# A nanobody against the helical face of a plasmid stabilization protein

The site on this bacterial plasmid stabilization system protein posed a mixed chemical problem. Leucine and isoleucine side chains lay among charged and amide groups on helices, a connecting loop and a neighbouring strand, so a binder had to cover nonpolar surface without stranding polar groups away from water.

Target sequence: MEFHIELTELALEMIGAIKDRREQQGIIHRIQKLKREPLQQGKPLTGDLKGLYSVRAVGQRYRVVYQVKSEKIIVVVVGVGRRKEGDKKDVYTLLKKLLERPDG

Starting nanobody (VHH): EVKLVESGGGLVQPGGSLRLSCAASGGRFSVFAMGWYRQTPGKQRDLVADIMAAGTTNYGDSVKGRFTISRDNTKNTVYLQMNSLKPEDTAVYYCARDDFRYLDSDGNTYDYWGQGTQVTVSS

In silico complex, binder last:
């Protein structure tokens, strides 16, 4: 069974901002693998990101963060970014702020 | 909808220069890579140059050092400066946009093309 991949506006902007061509291509190819068995590839996230999954990309430097809508057979990529634990530019830290919007 | 309009083609003598422009509409120009391809009759389109949204460039071997790709995200325009032109550069030049939202297994993401502009290098 092959899932359809969708990218949010935020994910598009994050991918587009990557300057290294090989890293960007590696991320795009990693996202394509989520078409098959997306729930078995990633680790479930907790806390403020509960309900999302993540996989490593480009070694351990990047994370692809996604939601799986199994009933629609869709994977929604919600963010892509570097893992910089303890840094305000860490992808999980950024996503917690950007996805926490009470009005929207 | 995405629309790409090339301009700046024409007839030029060997050793001359041309500057191609490609004006893009349809949004999200600042997110996607842009490229120039060229084609002669009966052959496949060949990559001339591409440029990522963040500015990273790549060139075909036959044009390295002679051609320069650039982009202006505020004007939604990509340029190709062609110097030291040779008769072998004669072709129709196409502007293309890479849209990685449409991810396929072959890694081919260029799915928007302009109509092309003719470049002829001849005495």
């Amino acid at each position: 069974m092959e899932f359809h991949i969708e990218l949010t506006e935020l994910a598009l902007e994050m991918i587009g901002a990557i300057k290294d061509r090989r890293e960007q291509q590696g991320i795009i190819h990693r996202i394509q693998k989520l078409k098959r068995e997306p729930l078995q590839q990633g680790k479930p996230l907790t806390g403020d990101l509960k309900g999302l999954y993540s996989v490593r990309a480009v070694g351990q430097r990047y994370r692809v963060v996604y939601q799986v809508k199994s009933e629609k057979i869709i994977v929604v990529v919600v963010g892509v970014g570097r893992r910089k634990e303890g840094d305000k530019k860490d992808v999980y830290t950024l996503l917690k702020k950007l996805l926490e919007r009470p009005d929207g | 909808e995405v629309k790409l309009v090339e301009s700046g083609g024409g007839l030029v003598q060997p050793g001359g220069s041309l500057r191609l422009s490609c004006a893009a509409s349809g949004g999200r120009f600042s997110v996607f890579a842009m490229g120039w391809y060229r084609q002669t009759p009966g052959k496949q389109r060949d990559l001339v140059a591409d440029i990522m949204a963040a500015g990273t460039t790549n060139y075909g071997d036959s044009v390295k050092g002679r051609f320069t790709i650039s982009r202006d995200n505020t004007k939604n325009t990509v340029y190709l400066q062609m110097n030291s032109l040779k008769p072998e550069d004669t072709a129709v030049y196409y502007c293309a946009r890479d849209d990685f939202r449409y991810l396929d297994s072959d890694g081919n993401t260029y799915d928007y093309w302009g109509q092309g502009t003719q470049v002829t290098v001849s005495s």

All structures and binding outcomes here were computed, with no affinity measurements behind them. Residues were numbered sequentially along each chain, not by an antibody scheme.

Initially, the binder's CDR1 paired Arg28 with target Glu9. In CDR2, Asp50 formed a salt bridge with target Arg21, while Met52, Ala54 and Thr56 met the target loop around Lys19. CDR3 placed Phe100, Arg101 and Leu103 against a largely nonpolar target surface that included Leu12 and Ile28.

## The CDR1 edge and the centre of the site

The first variant combined p.Phe32Ile in CDR1 with p.Met52Asp in CDR2, and predicted binding was greatly reduced. Phe32 had only grazed target Leu12, whereas Met52 had lain against Lys19, Asp20, Arg21 and Gln24. No reliable pose emerged. A carboxylate near target Asp20 may have been unfavourable, but the replacements were not separated.

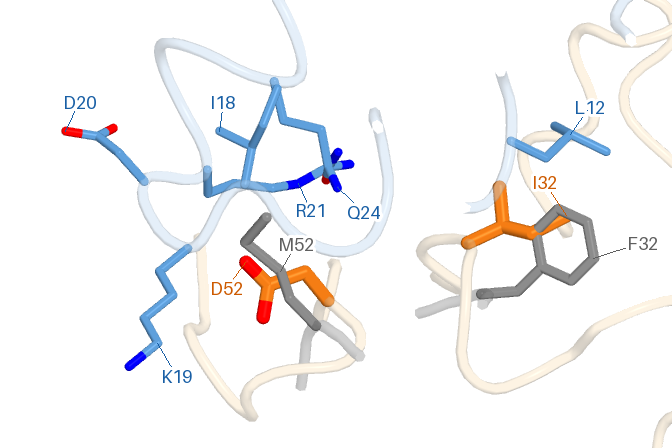
Binder p.Met52Asp and p.Phe32Ile near target Leu12, Lys19, Asp20 and Arg21, with old side chains gray, new ones orange and target residues blue. Only one of the repeated predictions is pictured each time, with dashes for its possible hydrogen bonds; the text counts only contacts that most of the models share.

With p.Arg28Asn in CDR1, predicted binding was essentially unchanged. Asparagine gave up the salt bridge to target Glu9 and most of the contact with Leu12, suggesting that these contributed little.

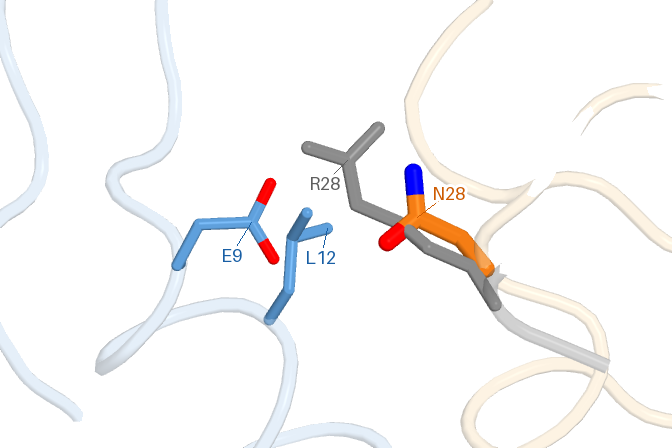
Binder p.Arg28Asn beside target Glu9 and Leu12.

When p.Phe32Val was paired with p.Asp104Thr in CDR3, the modelled interface deteriorated. Phe32 had been marginal and Asp104 had lacked a steady partner, so the old contacts did not explain why the variant could not be placed confidently.

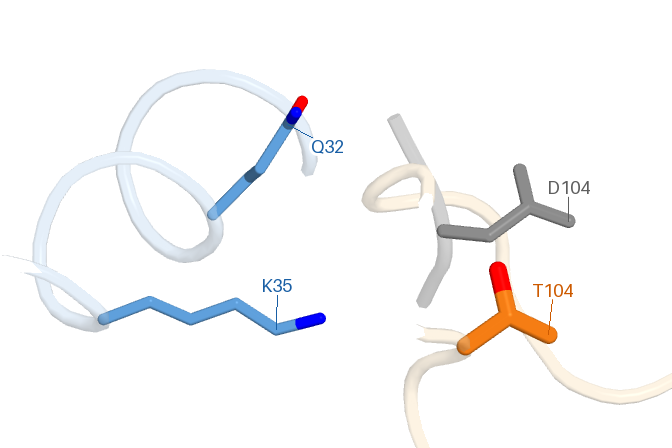
Binder p.Asp104Thr with target Gln32 and Lys35.

Combining p.Ile51Leu in CDR2 with p.Phe100Ser in CDR3 sharply reduced predicted binding and left the pose uncertain. Ile51 had made no lasting contact, but Phe100 had covered target Leu12, Ile15, Gly16 and Ile28. Trading that ring for a small hydroxyl side chain was the likelier cause, though it was not isolated.

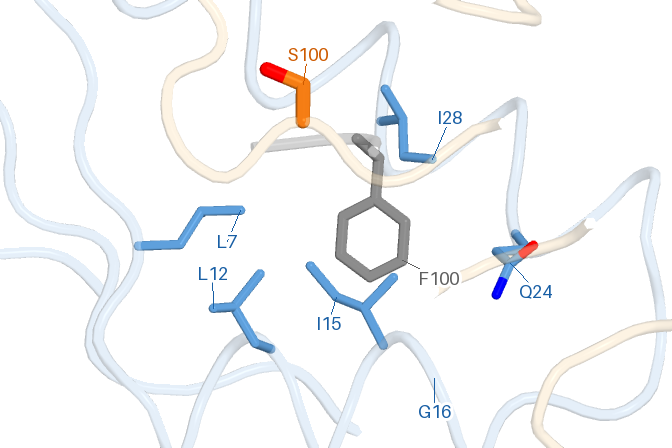
Binder p.Phe100Ser among target Leu12, Ile15, Gly16 and Ile28.

The replacement p.Arg28Lys left predicted binding about the same. Lysine preserved the salt bridge to target Glu9 but not the packing against Leu12. Since neutral asparagine had fared similarly, the charge appeared dispensable. The starting design remained the running best.

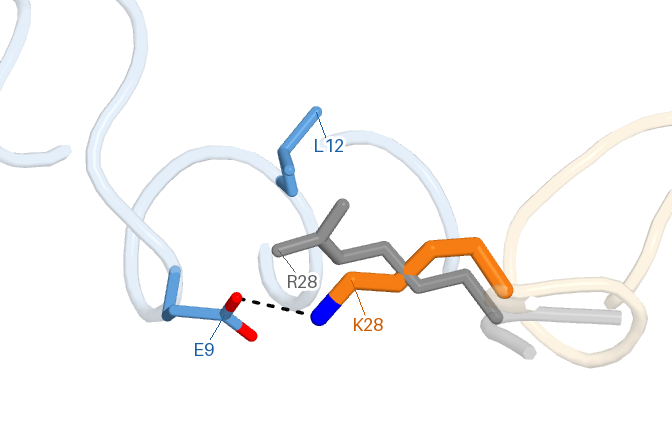
Binder p.Arg28Lys beside target Glu9 and Leu12.

## CDR3 and the nonpolar face

After p.Leu103Trp in CDR3, the modelled interface improved, and this variant became the running best. Leucine had rested on target Ile28 and Gln32; the larger indole kept Gln32 and reached Ile5 on the strand. The backbone of binder Gly107 gained a hydrogen bond to target Gln32, while Phe100 lost target Gly16. The longer reach plausibly outweighed that loss.

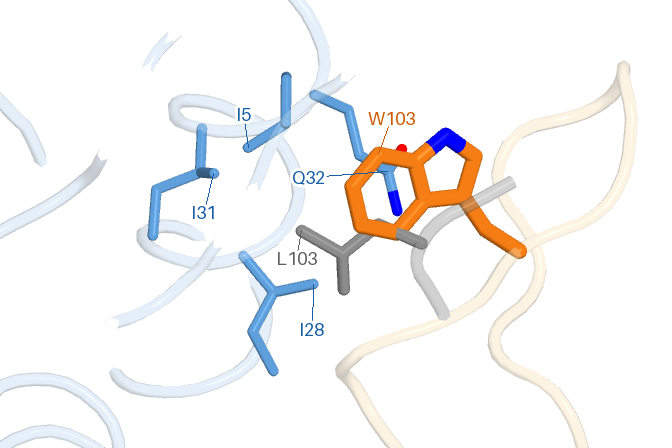
Binder p.Leu103Trp with target Ile5, Ile28 and Gln32.

On that background, p.Phe100Leu greatly reduced predicted binding. The ring had been seated against target Leu7, Leu12, Ile15 and Ile28, and leucine yielded no dependable pose. Hydrophobicity alone seemed insufficient without the ring's size and flat shape.

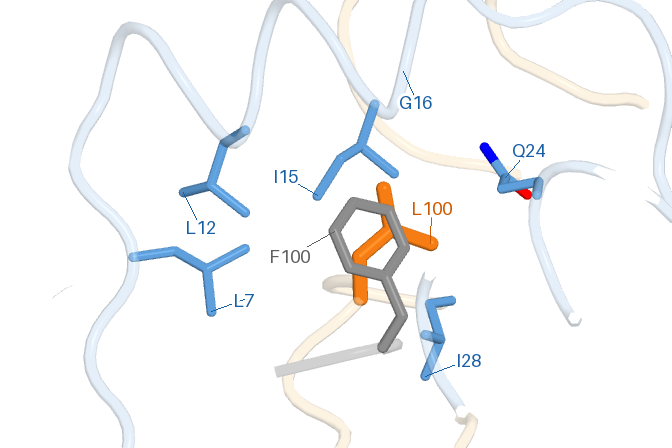
Binder p.Phe100Leu among target Leu7, Leu12, Ile15 and Ile28.

With p.Phe100His, the modelled interface deteriorated severely. Histidine retained only target Ile28. Binder Arg28 and Val31 also lost target Leu12, and Met52 lost target Asp20. A smaller, polar ring was apparently a poor match for this aliphatic surface.

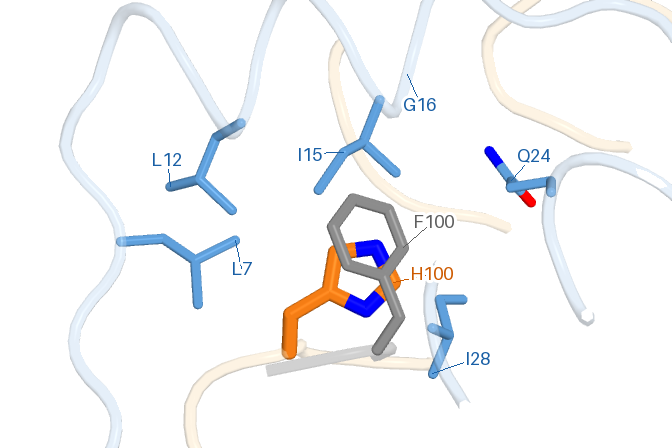
Binder p.Phe100His among target Leu7, Leu12, Ile15 and Ile28.

The next variant carried p.Val31Arg in CDR1 with p.Trp103Gln and p.Thr109Trp in CDR3; predicted binding was much reduced. Val31 had contacted target Leu12 and Glu13, Trp103 had covered Ile5 and Gln32, and Thr109 had brushed Ile28 and Gln32. Lost nonpolar packing was a possible cause, but with simultaneous replacements and no trustworthy pose, none could be singled out.

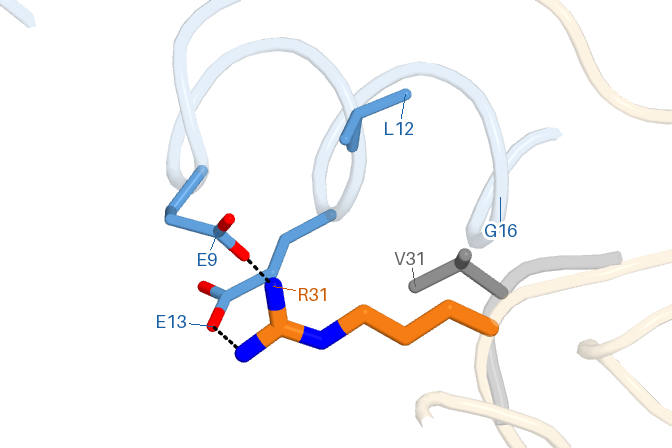
Binder p.Val31Arg near target Glu9, Leu12 and Glu13.

Together, p.Thr56His in CDR2 and p.Phe100Leu strongly reduced predicted binding, again without a settled pose. Thr56 had hydrogen-bonded to the backbone of target Lys19. Because removing the Phe100 ring had already been so costly alone, the effect of His56 remained unknown.

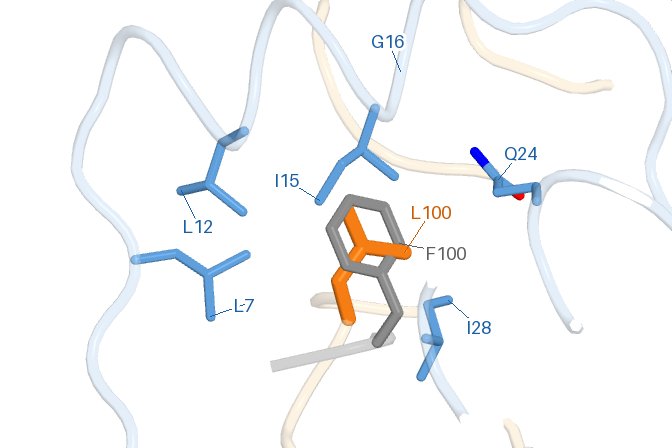
Binder p.Phe100Leu facing target Leu12, Ile15 and Ile28.

Tested alone, p.Thr109Trp made the modelled interface deteriorate. Unlike the marginal threonine, tryptophan lay against target Gln25 and Ile28. However, Phe100 exchanged target Leu7 and Leu12 for Gly16 and Gln24, and Arg101 also lost Leu12. The added bulk may have won its contacts by displacing the rest of CDR3.

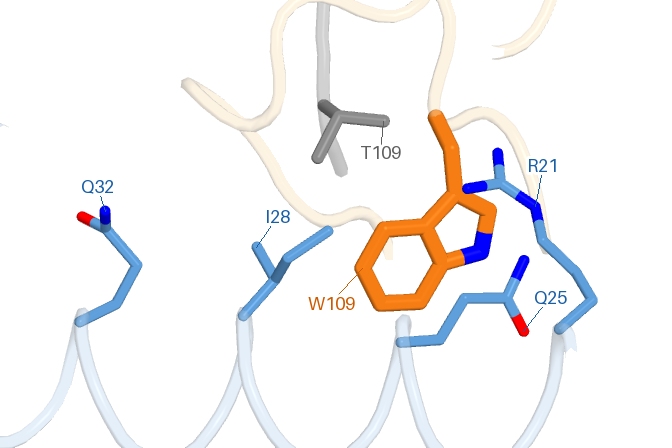
Binder p.Thr109Trp with target Gln25, Ile28 and Gln32.

## The CDR2 margin and the strand beside the helices

In CDR2, p.Ala53Tyr reduced predicted binding. Tyrosine pressed against target Gly16, which alanine had scarcely reached, and no other contact changed. The contacts did not explain the decline.

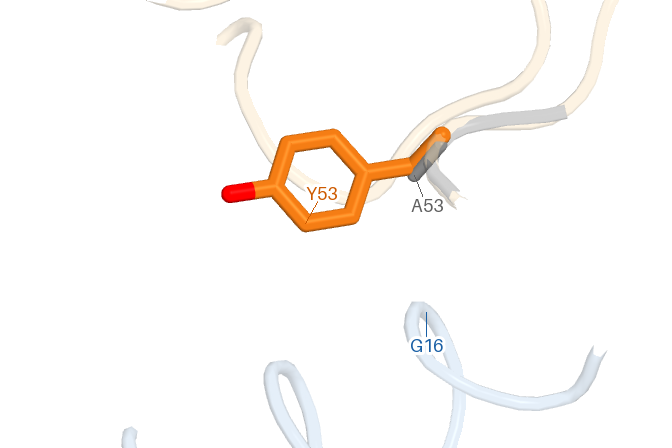
Binder p.Ala53Tyr beside target Gly16.

In CDR3, p.Asp104Ile improved predicted binding and joined Trp103 in the running best. Aspartate had held no steady contact, whereas isoleucine nestled against target Ile5, Leu7, Ile28 and Ile31 and made a backbone hydrogen bond to Lys35. Trp103 traded its packing on target Ile5 and Gln32 for a backbone hydrogen bond to Gln32. Binder Ser105 bonded to the Ile5 backbone, and Phe100 released target Leu7. The loop seemed to have rearranged to bury a branched hydrocarbon between strand and helix.

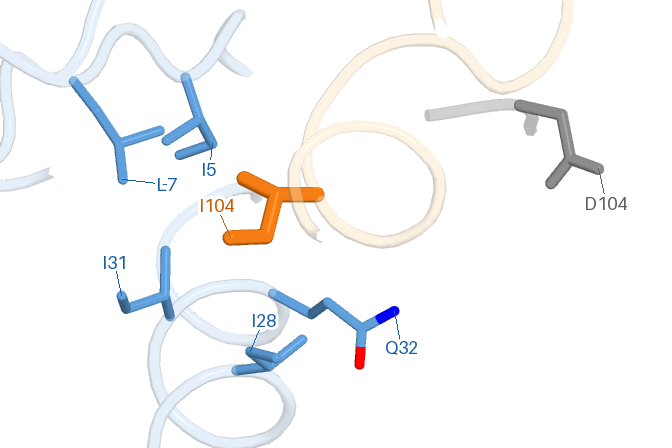
Binder p.Asp104Ile with target Ile5, Leu7, Ile28 and Ile31, the old binder laid onto the new pose.

With p.Met52Gln and p.Ile104Trp, the modelled interface deteriorated drastically, and no convincing pose remained. Met52 had contacted target Lys19, Arg21 and Gln24, while Ile104 had occupied the aliphatic patch by the strand. Glutamine may have been too polar, tryptophan too large, or both.

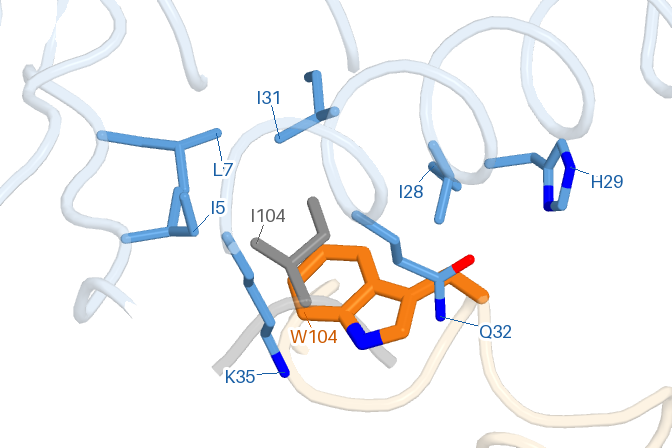
Binder p.Ile104Trp near target Ile5, Leu7, Ile28 and Ile31, the variant laid onto the earlier design's pose.

For p.Arg101Pro in CDR3, predicted binding was greatly reduced. Proline kept arginine's contact with target Leu12 and added Leu7, but Ser105 lost its bond to the target Ile5 backbone. These modest changes hardly explained so large an effect; proline's constrained backbone and missing amide hydrogen may have strained the loop.

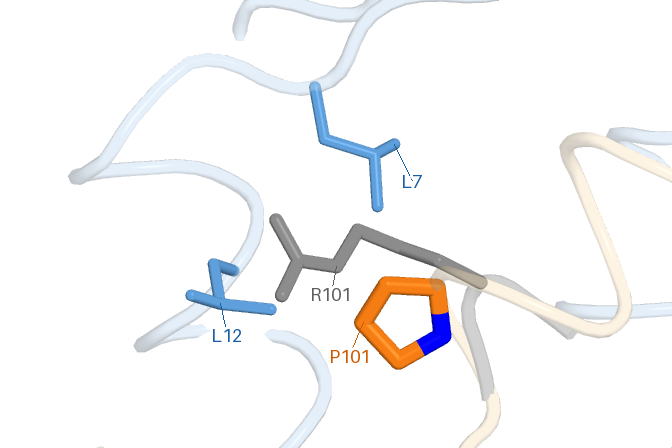
Binder p.Arg101Pro beside target Leu7 and Leu12.

## Target Arg21 and the helix beyond it

Introducing p.Ala33Gln in CDR1 with p.Asp111Lys in CDR3 improved the modelled interface, and both were carried forward. Gln33 hydrogen-bonded to target Arg21, where alanine had made no steady contact; position 111 had no regular partner before or after. Trp103 settled onto target Ile28 and His29, and the Ser105 backbone bonded to target Lys35, while the previous hydrogen bonds of Trp103, Ile104 and Ser105 disappeared. The new Arg21 partner offered the most direct explanation, although the charge reversal could also have contributed.

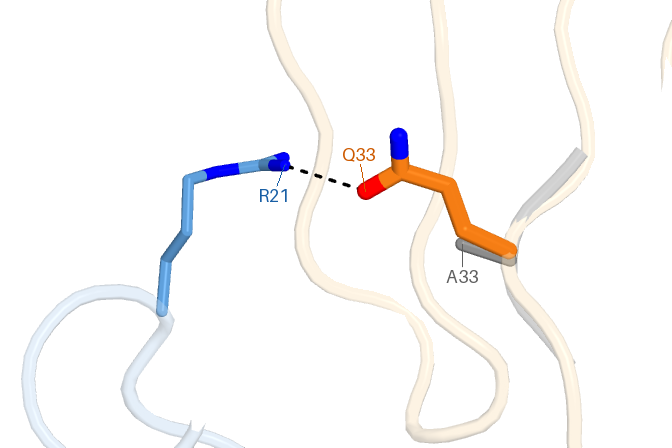
Binder p.Ala33Gln beside target Arg21.

The single replacement p.Met52Glu sharply reduced predicted binding. Methionine had lain along target Arg21 and Gln24; glutamate gave no reliable pose despite the nearby positive charge. As the earlier aspartate and glutamine variants had hinted, this position seemed to need nonpolar packing against the stems of polar side chains.

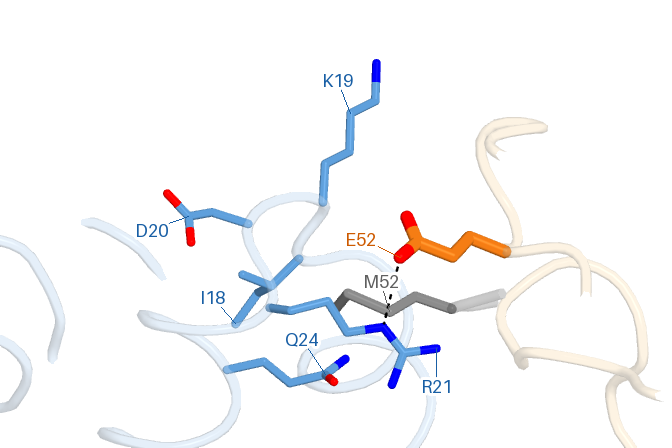
Binder p.Met52Glu near target Lys19, Asp20, Arg21 and Gln24.

On reversion with p.Ile104Asp, the modelled interface deteriorated. Contact with target Ile5, Leu7, Ile28 and Ile31 gave way to a glancing touch on Gln32. Among other shifts, Ser105 lost its bond to target Lys35 and Trp103 returned to target Ile5. This supported the inference that the patch preferred hydrocarbon to carboxylate, and Ile104 stayed.

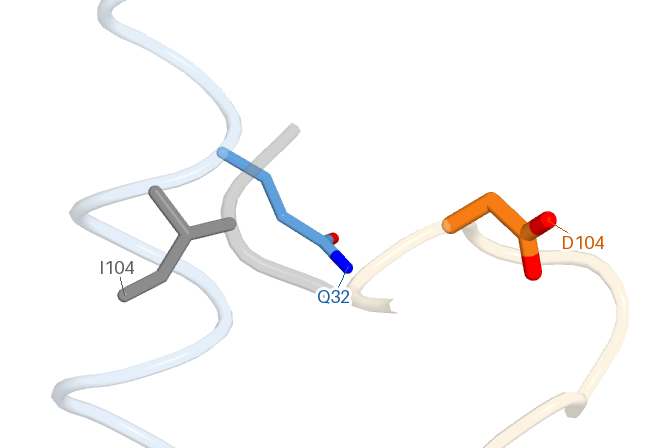
Binder p.Ile104Asp with target Gln32, the old binder laid onto the new pose.

A CDR3 variant combined p.Asp98Glu, p.Asp106Ser and p.Thr109Pro; predicted binding was improved, making it the running best. Glu98, a methylene longer than the unengaged aspartate, formed a salt bridge with target Arg21 as binder Asp50 lost its own. Ser106 dropped a faint contact with target Lys35, and Pro109 newly skimmed Arg21. Gln33 added packing on Arg21 and Phe100 on target Gly16 and Gln24, while Arg28 lost target Leu12 and Trp103 lost target His29. A better-placed carboxylate was a plausible explanation, but no replacement was isolated.

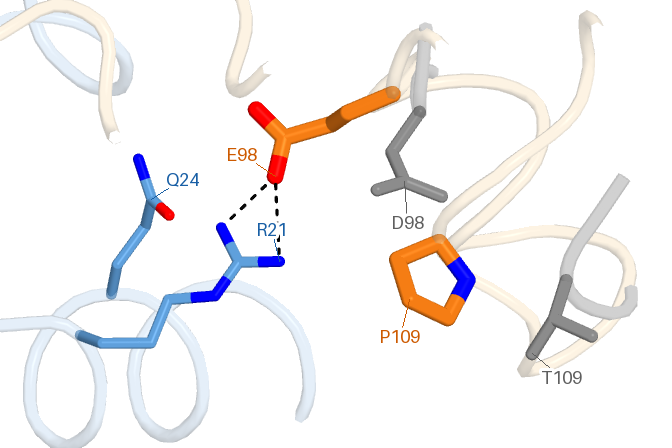
Binder p.Asp98Glu and p.Thr109Pro near target Arg21 and Gln24.

## The whole interface

That variant was the best overall, with a confidently modelled interface and predicted binding greatly improved over the start. It carried p.Ala33Gln, p.Asp98Glu, p.Leu103Trp, p.Asp104Ile, p.Asp106Ser, p.Thr109Pro and p.Asp111Lys.

Final sequence: EVKLVESGGGLVQPGGSLRLSCAASGGRFSVFQMGWYRQTPGKQRDLVADIMAAGTTNYGDSVKGRFTISRDNTKNTVYLQMNSLKPEDTAVYYCAREDFRYWISSGNPYKYWGQGTQVTVSS

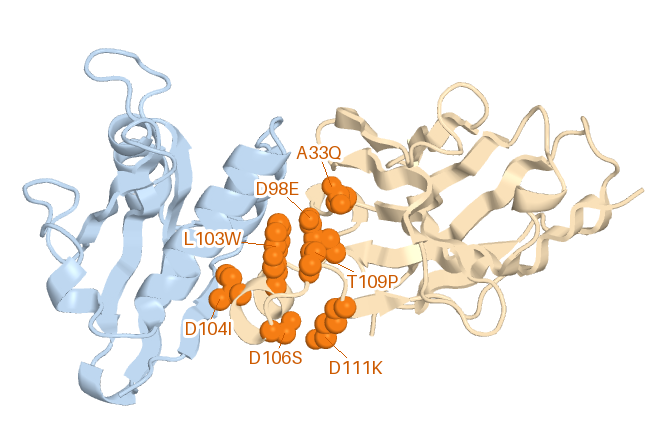
The final complex, with the target pale blue, the binder pale orange and side chains that differ from the start as orange spheres.

The predictions favoured a nonpolar CDR3 core with specific shapes. Phe100 covered target Leu12, Ile15 and Ile28, and neither leucine nor histidine could stand in for it. Branched, aliphatic Ile104 spanned the target's strand and helix, while the broad ring of Trp103 ended against target Arg21, Gln25 and Ile28. Hydrogen bonds from the CDR3 backbone to target Gln32 and Lys35, and from Arg101 to the target Leu7 backbone, bordered this core.

Around target Arg21, the favoured arrangement combined flexible, nonpolar Met52 with an amide at binder position 33 and a long carboxylate at 98, though the latter two were only tested alongside other replacements. Binder position 28 tolerated losing its salt bridge. The predictions argued against acidic residues at binder positions 52 and 104, proline at 101, and bulky aromatics at 53 or 109, where extra contact came with reduced predicted binding.